The starting design was a 75-residue minibinder that laid two helices and the edge of a strand against a loop-rich face of its target, a RES domain-containing protein from Bacteroidota. All structures here were computed, and every verdict on binding comes from those predictions, not from measurement.

Target sequence: MLVYRIAHKKYADSLFASGLEGRWNSEGKKVLYTAESISLAYLETMNYRKGMGYNDDFRIMIIKLPQTDFSMVSSAELPSDWRDFRNYHECQKIGDRWFDDTKNLALKVPSAVVPENYNVIINTLHQDYNKVKLIEVLPFHPDERLEKIIKKYKDN

Starting binder sequence: MEARVLQESDLDPSEASPAAIRRLRFAIRNGFRLVLIEGSRIFQMIDPDGELRLETQSNENELEVFDVLVRMVLQ

A model of the two together, with the target as the first chain:
């Protein structure tokens, strides 16, 4: 199974996790956030960039997961406001439990941007993490017309 | 032009979400320097090795702009 991540070049040549908190992990729980497609990964950056453009220091990571069972979260199981940036607490409780029990390498969660699509979160402490492979690292050059639209929308 | 480095004491919870505050504190504690050049409104993220990783110019809220830099580099 291939999953995709956009990352700064300093961190894009290894499967390193910073421990920065996210929607599905508390601070210090070292997980990798990936998306099921490059398009989804790109769209999700728009949610927090506030019109900020990319420089040449970003990469597309193509990551291969081993054949594995996923823990899965359905959007139907979540509070109605789970997509709100103020409601990380409930998502973090679910993600932290998955991380701490360490049964499954990956957690499949709905995207907060496109809930019909999925993010795949990878536990870097799982015994099978050494089977996760960085296949390829590509330059990331988003379409300038799309970036211009995002910048214009934010400035209005 | 005066450069100001964001300190933990500058993290005002009325100016950003609790998660943004935690991310900024995490970055500072991990040795990142978050620098505002006040006259030009240039925001810089400098890593623990002293290398500039990302910068932007913005008139948006200071803590929110720094949080964007932290998320783009570390998330």
């Amino acid at each position: 199974m291939l999953v995709y991540r956009i990352a700064h070049k300093k961190y894009a040549d290894s499967l390193f996790a910073s421990g920065l908190e996210g929607r599905w992990n508390s601070e210090g729980k070292k997980v990798l956030y990936t998306a099921e497609s490059i398009s989804l990964a790109y769209l999700e950056t728009m949610n927090y960039r506030k019109g900020m453009g990319y420089n040449d220091d970003f990469r597309i990571m193509i990551i291969k997961l081993p054949q594995t069972d996923f823990s899965m979260v359905s959007s139907a199981e979540l509070p109605s406001d789970w997509r709100d940036f103020r409601n990380y607490h409930e998502c973090q409780k679910i993600g932290d439990r998955w991380f701490d029990d360490t049964k499954n390498l990956a957690l499949k969660v709905p995207s907060a941007v496109v809930p019909e699509n999925y993010n795949v979160i990878i536990n870097t402490l799982h015994q099978d993490y050494n089977k996760v492979k960085l296949i390829e690292v590509l330059p990331f050059h988003p379409d300038e017309r799309l970036e211009k639209i995002i910048k214009k929308y934010k400035d209005n | 032009m005066e450069a100001r480095v964001l300190q933990e004491s500058d993290l005002d919870p009325s100016e950003a979400s609790p998660a943004a505050i935690r991310r900024l504190r995490f970055a500072i504690r991990n040795g990142f320097r978050l620098v505002l050049i006040e006259g030009s409104r240039i925001f810089q993220m400098i890593d623990p090795d002293g290398e500039l990783r990302l910068e932007t110019q913005s008139n948006e809220n200071e803590l929110e702009v720094f949080d964007v830099l932290v998320r783009m580099v570390l998330q």

On the binder's first helix, A19 touched target Y88, R22 formed a salt bridge with target E21, and R23 and F26 leaned on the target loop around L20. The second helix reached that loop through V70 and L74, while its V68, L69 and M72 gathered around target M52. Binder D47 and D49 paired with target K10, close to the binder's positively charged R53. Each trial applied swaps to the parent sequence, meaning the best design up to that point.

Trial 1 made R22H/D47N, and predicted binding fell sharply. The variant could not be placed reliably on the target. Binder R22 had paired with target E21 and binder D47 with target K10, and both became largely neutral residues. Losing those salt bridges was a plausible cause, though the swaps were not separated.

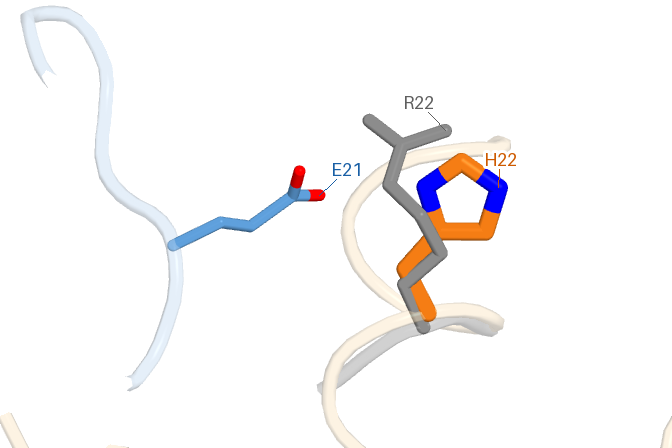
R22H beside target E21, with the old side chain gray, the new one orange and target residues blue. Dashes in these pictures mark polar contacts in a single prediction; the text follows the consensus of the predictions, so the two can differ.

With R23F in trial 2, the computed verdict was a large impairment. The first-helix arginine had rested against target L20, and the variant had no dependable binding mode. Perhaps a rigid ring could not follow the path of arginine's flexible stem.

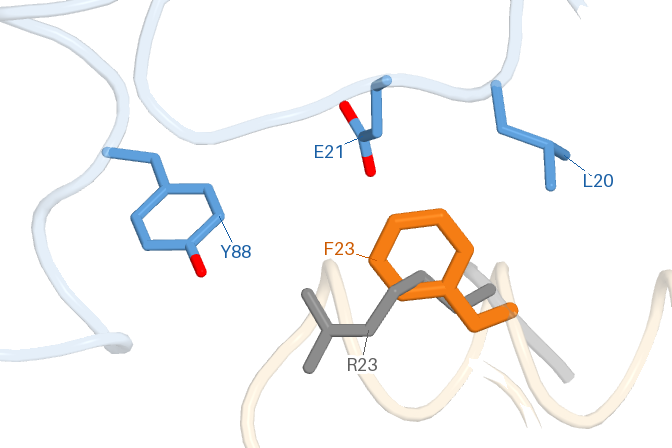
R23F with target L20, E21 and Y88.

F26M, in trial 3, gave looser predicted binding than the parent sequence. Methionine reached the same target residues as phenylalanine, G19, L20 and E27, so the contacts alone did not explain the loss. A flat ring probably covered this loop better than a flexible chain.

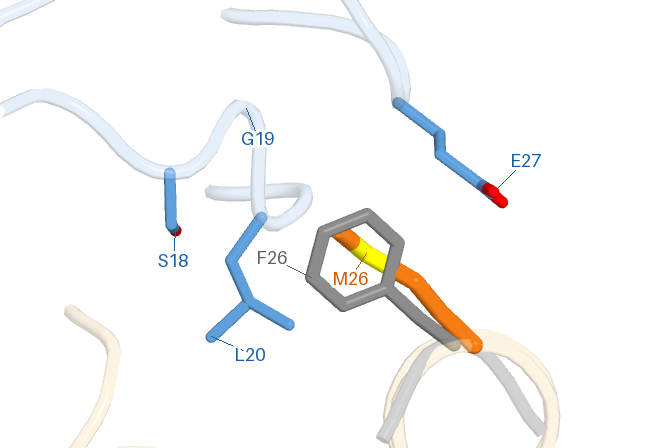
F26M with target S18, G19, L20 and E27.

Trial 4 combined R23K/F26T, and modelled binding dropped a long way. Both first-helix residues had lain against target L20, and the variant found no convincing placement. Lysine kept the charge while threonine gave up most of the ring's bulk, but either could have contributed.

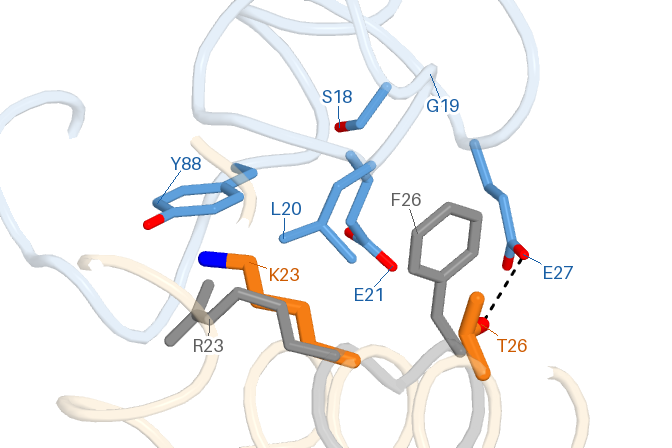
R23K/F26T with the target's S18 to E21 loop, E27 and Y88.

For E60Y in trial 5, the prediction was essentially no change. The glutamate, in a binder loop, had only grazed target K154, whereas tyrosine lay against it and hydrogen-bonded to its backbone. Extra contact near the target's C-terminus apparently counted for little, and the swap was not kept.

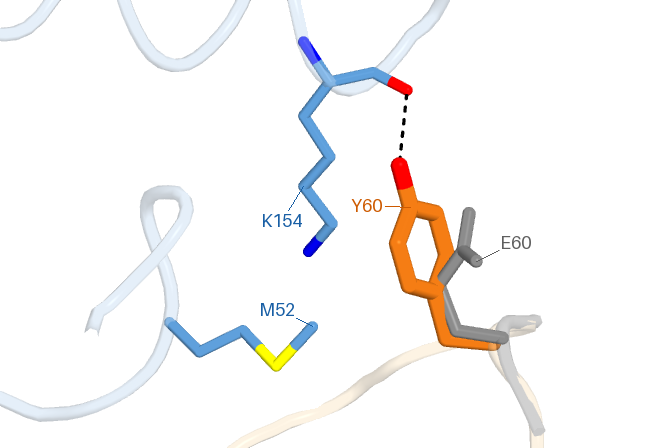
E60Y with target M52 and K154.

Trial 6, F26R/R71D, produced far weaker predicted binding, and the complex could not be modelled with confidence. One swap put a charge where the binder's ring had covered target G19, L20 and E27. The other replaced the long second-helix side chain lying on target Y48 with a short acid. Their shares of the loss were unresolved.

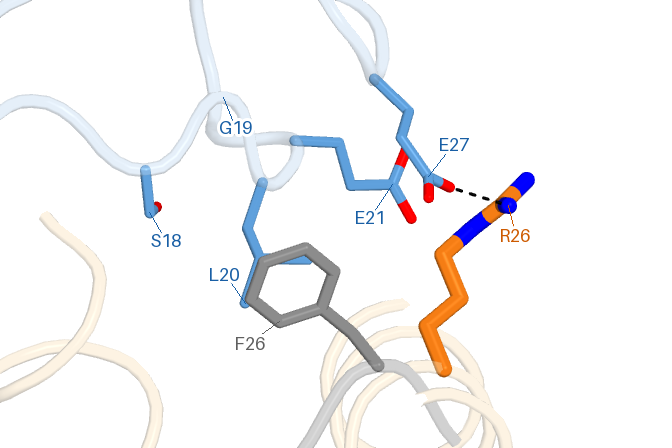
F26R with the target's S18 to E21 loop and E27.

Trial 7 introduced F26L, and computed binding went down steeply. Leucine kept contact with target E27 but no longer reached G19 or L20. Binder R22 also lost its side-chain packing with target E21, as did binder L74 with target S18, suggesting that the ring helped seat both helices.

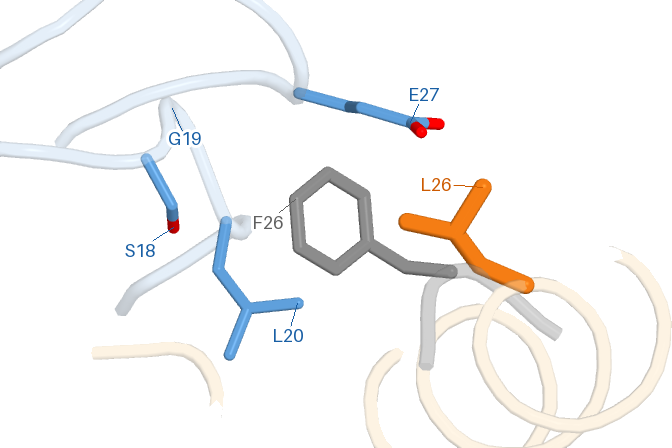
F26L with target S18, G19, L20 and E27.

With L74F in trial 8, the expected result was impaired binding. Near the end of the second helix, leucine had fitted among target Y11, S18 and L20, with a backbone hydrogen bond to S18. Phenylalanine still touched S18 and L20 but lost Y11, and its backbone bonded to target R5 instead. The larger side chain seemed to shift the helix end.

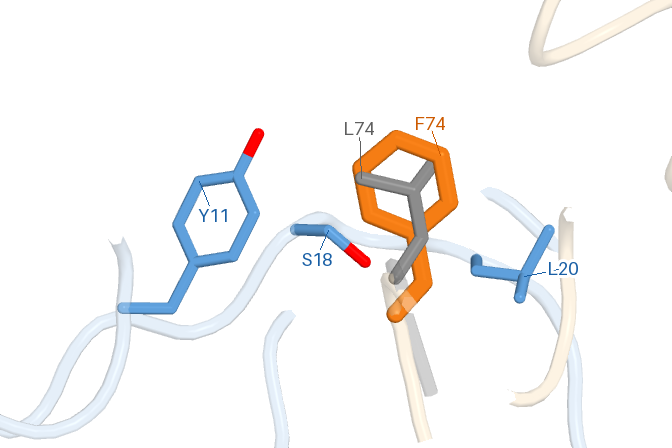
L74F with target Y11, S18 and L20.

L74N, in trial 9, left predicted binding much looser than for the parent sequence, with no trustworthy placement. Asparagine is close to leucine in size but polar, so the site between target Y11 and L20 probably needed a nonpolar occupant.

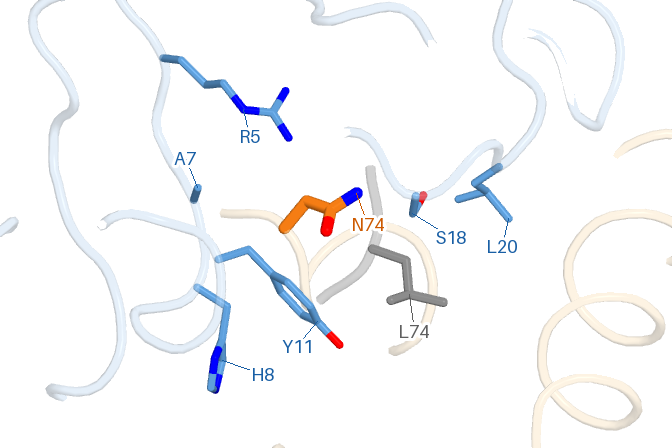
L74N laid onto the earlier design's pose, with target residues including Y11, S18 and L20.

Trial 10 made L74Y, and modelled binding fell heavily. Tyrosine touched target S18 and L20 but lost Y11 and the backbone bond to S18, and a new contact between binder Q75 and target L20 did not compensate. Together, the variants at this position suggested that both leucine's shape and its hydrophobicity mattered.

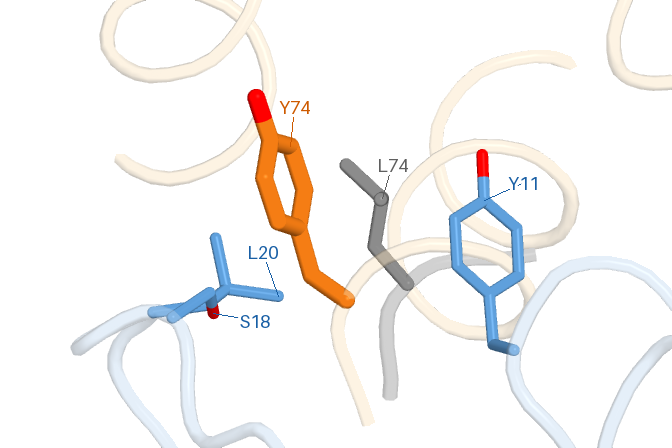
L74Y with target Y11, S18 and L20.

For A19H/D47N in trial 11, the computed verdict was little change, so the parent sequence stayed. Where alanine had met only target Y88, histidine also reached R86 and hydrogen-bonded to E21 and the Y88 backbone. Binder N47 lost the salt bridge to target K10 and merely brushed Y11. Binder R53 moved toward target Y11, giving up its K10 contact and backbone bond to H8, and binder L54 left target F58. Gains and losses may have cancelled, but D47N was evidently tolerable in this company.

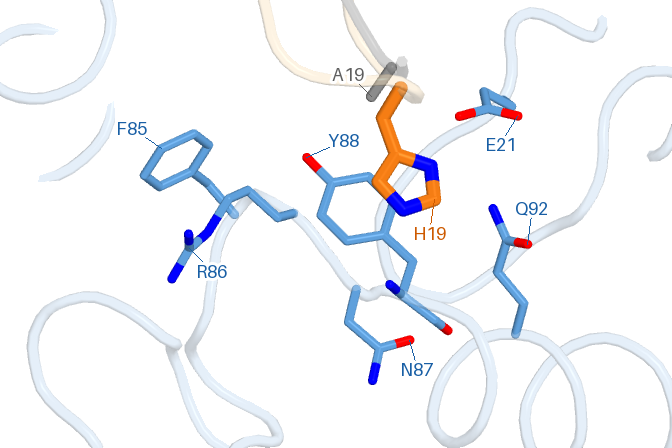
A19H with target residues including E21, R86 and Y88.

Trial 12, A19L/R53Y, produced tighter predicted binding and became the parent sequence. Leucine extended the first helix's reach from target Y88 to E21 and R86. On the binder strand, tyrosine kept the backbone bond to target H8 and the contacts with H8 and K10, and it both touched and hydrogen-bonded to Y11. It also removed a positive charge from beside K10. Binder S17 lost contact with target F85, and binder R22 some packing with E21. Better filling and reduced repulsion were both plausible, and neither swap could be credited alone.

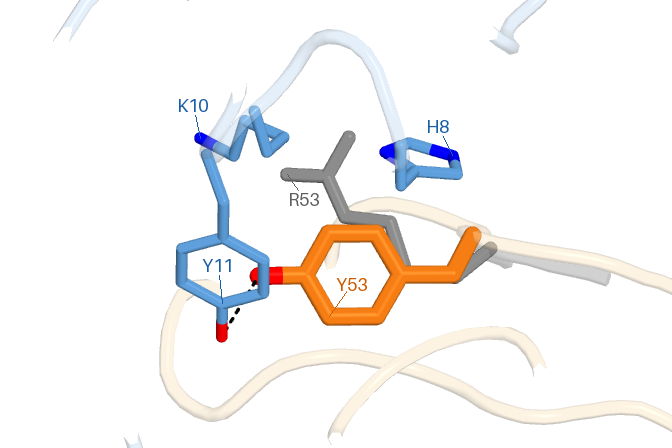
R53Y with target H8, K10 and Y11.

Trial 13 applied F26L to this parent sequence, and predicted binding went down. Leucine held target L20 and E27 but missed G19. Binder L19 lost target R86, binder D47 its bridge to K10, and binder Y53 its hydrogen bond to Y11, although Y53 gained a backbone bond to target N55. The penalty was milder than before, but again seemed to spread across the interface.

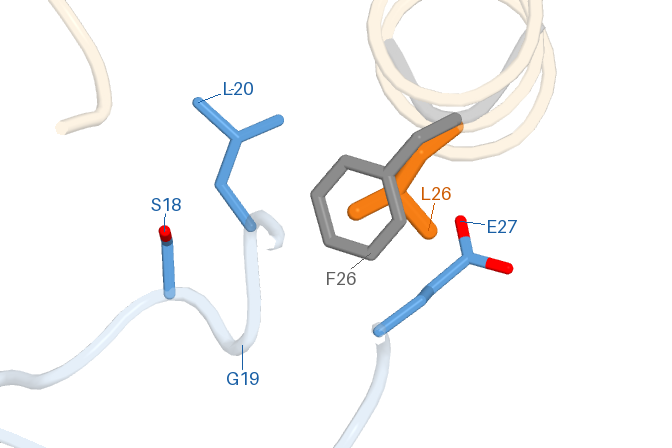
F26L with target S18, G19, L20 and E27.

With F26M/E51F in trial 14, the modelled outcome was severe impairment, and the placement became uncertain. In the parent sequence, the binder's loop residue E51 formed a salt bridge with target K10, which phenylalanine could not do. F26M alone had already hurt the starting design, so losing that bridge may have compounded the loss of the F26 ring.

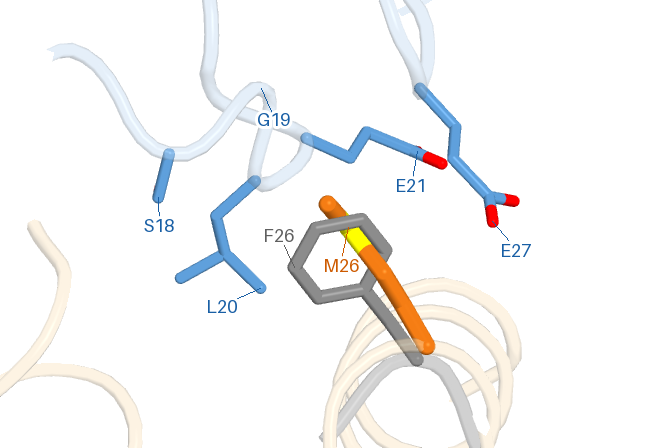
F26M with the target's S18 to E21 loop and E27.

Y53L, in trial 15, gave tighter predicted binding than the parent sequence and was carried forward. Leucine kept the backbone bond to target H8 and the contacts with H8 and K10, but let go of Y11. Binder F32 and V73 now met target Y11, while binder L74 no longer did. Tyrosine's hydrogen bond was thus dispensable, and a smaller neutral side chain may have let other residues settle around Y11.

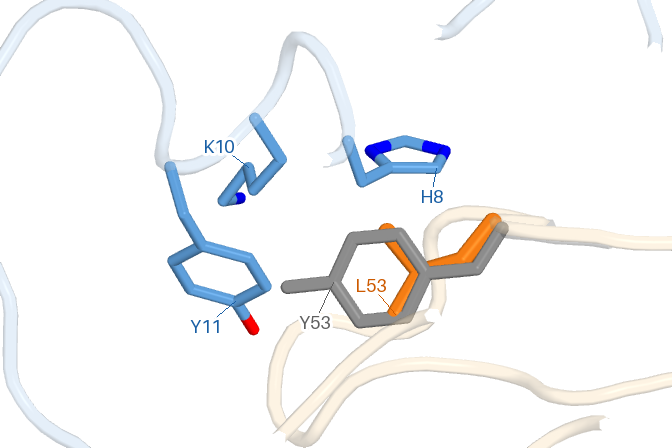
Y53L with target H8, K10 and Y11.

Trial 16 combined E60G/V68T, and computed binding stayed about level, so neither swap was kept. Glycine lost the contact with target K154 and only skimmed D155, while binder T56, Q57 and S58 gained hydrogen bonds to those target residues. On the second helix, threonine retained valine's contacts with target R49 and M52 but not K50. The rearrangement brought no clear net gain.

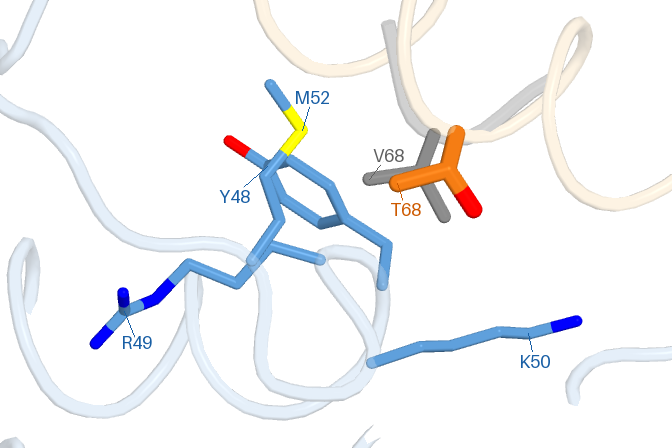
V68T with target Y48, R49, K50 and M52.

For F32T in trial 17, the prediction was no real change, and the parent sequence stood. The binder's loop phenylalanine had touched target Y11, whereas threonine made no lasting contact, and binder V73 picked up target H8. The ring's contact with Y11 therefore looked optional.

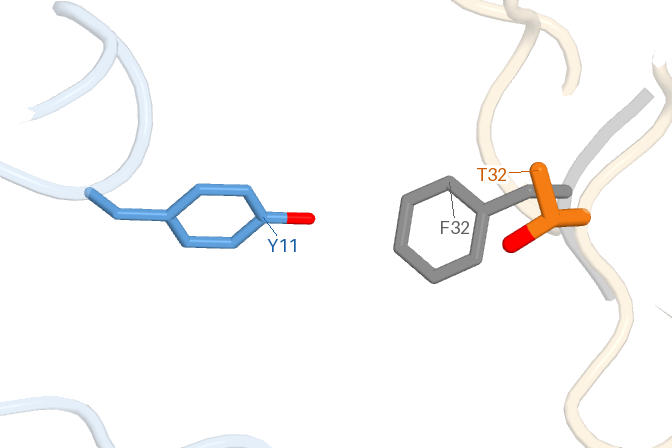
F32T with target Y11.

The best design overall came from trial 15 and differed from the start by A19L/R53L. Its interface was modelled with confidence, and its predicted binding was far better than the starting design's.

Final binder sequence: MEARVLQESDLDPSEASPLAIRRLRFAIRNGFRLVLIEGSRIFQMIDPDGELLLETQSNENELEVFDVLVRMVLQ

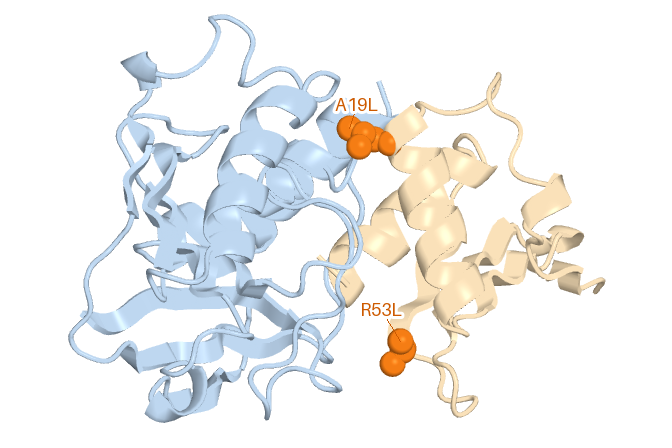
The final complex, with the target pale blue, the binder pale orange and the side chains changed from the start as orange spheres.

The predictions favored a binder that gripped the target's S18 to L20 loop with well-fitted side chains: phenylalanine at 26, leucine at 74 and arginine at 23. Methionine or leucine at 26, aromatic rings or asparagine at 74, and phenylalanine at 23 were all changes to avoid. At binder position 53 they favored a neutral residue, leucine over tyrosine, with its backbone bonded to target H8. Leucine at 19, against target Y88, accompanied a gain but was never tested alone.

The favored design also kept binder R22 paired with target E21 and the acids at 47, 49 and 51 around target K10, although the evidence for these charges was indirect. Its nonpolar L54, V68, L69 and M72 surrounded target M52, a patch that was barely probed. Binder positions 32 and 60 tolerated the swaps tried, and extra hydrogen bonds near the target's C-terminus brought no predicted reward.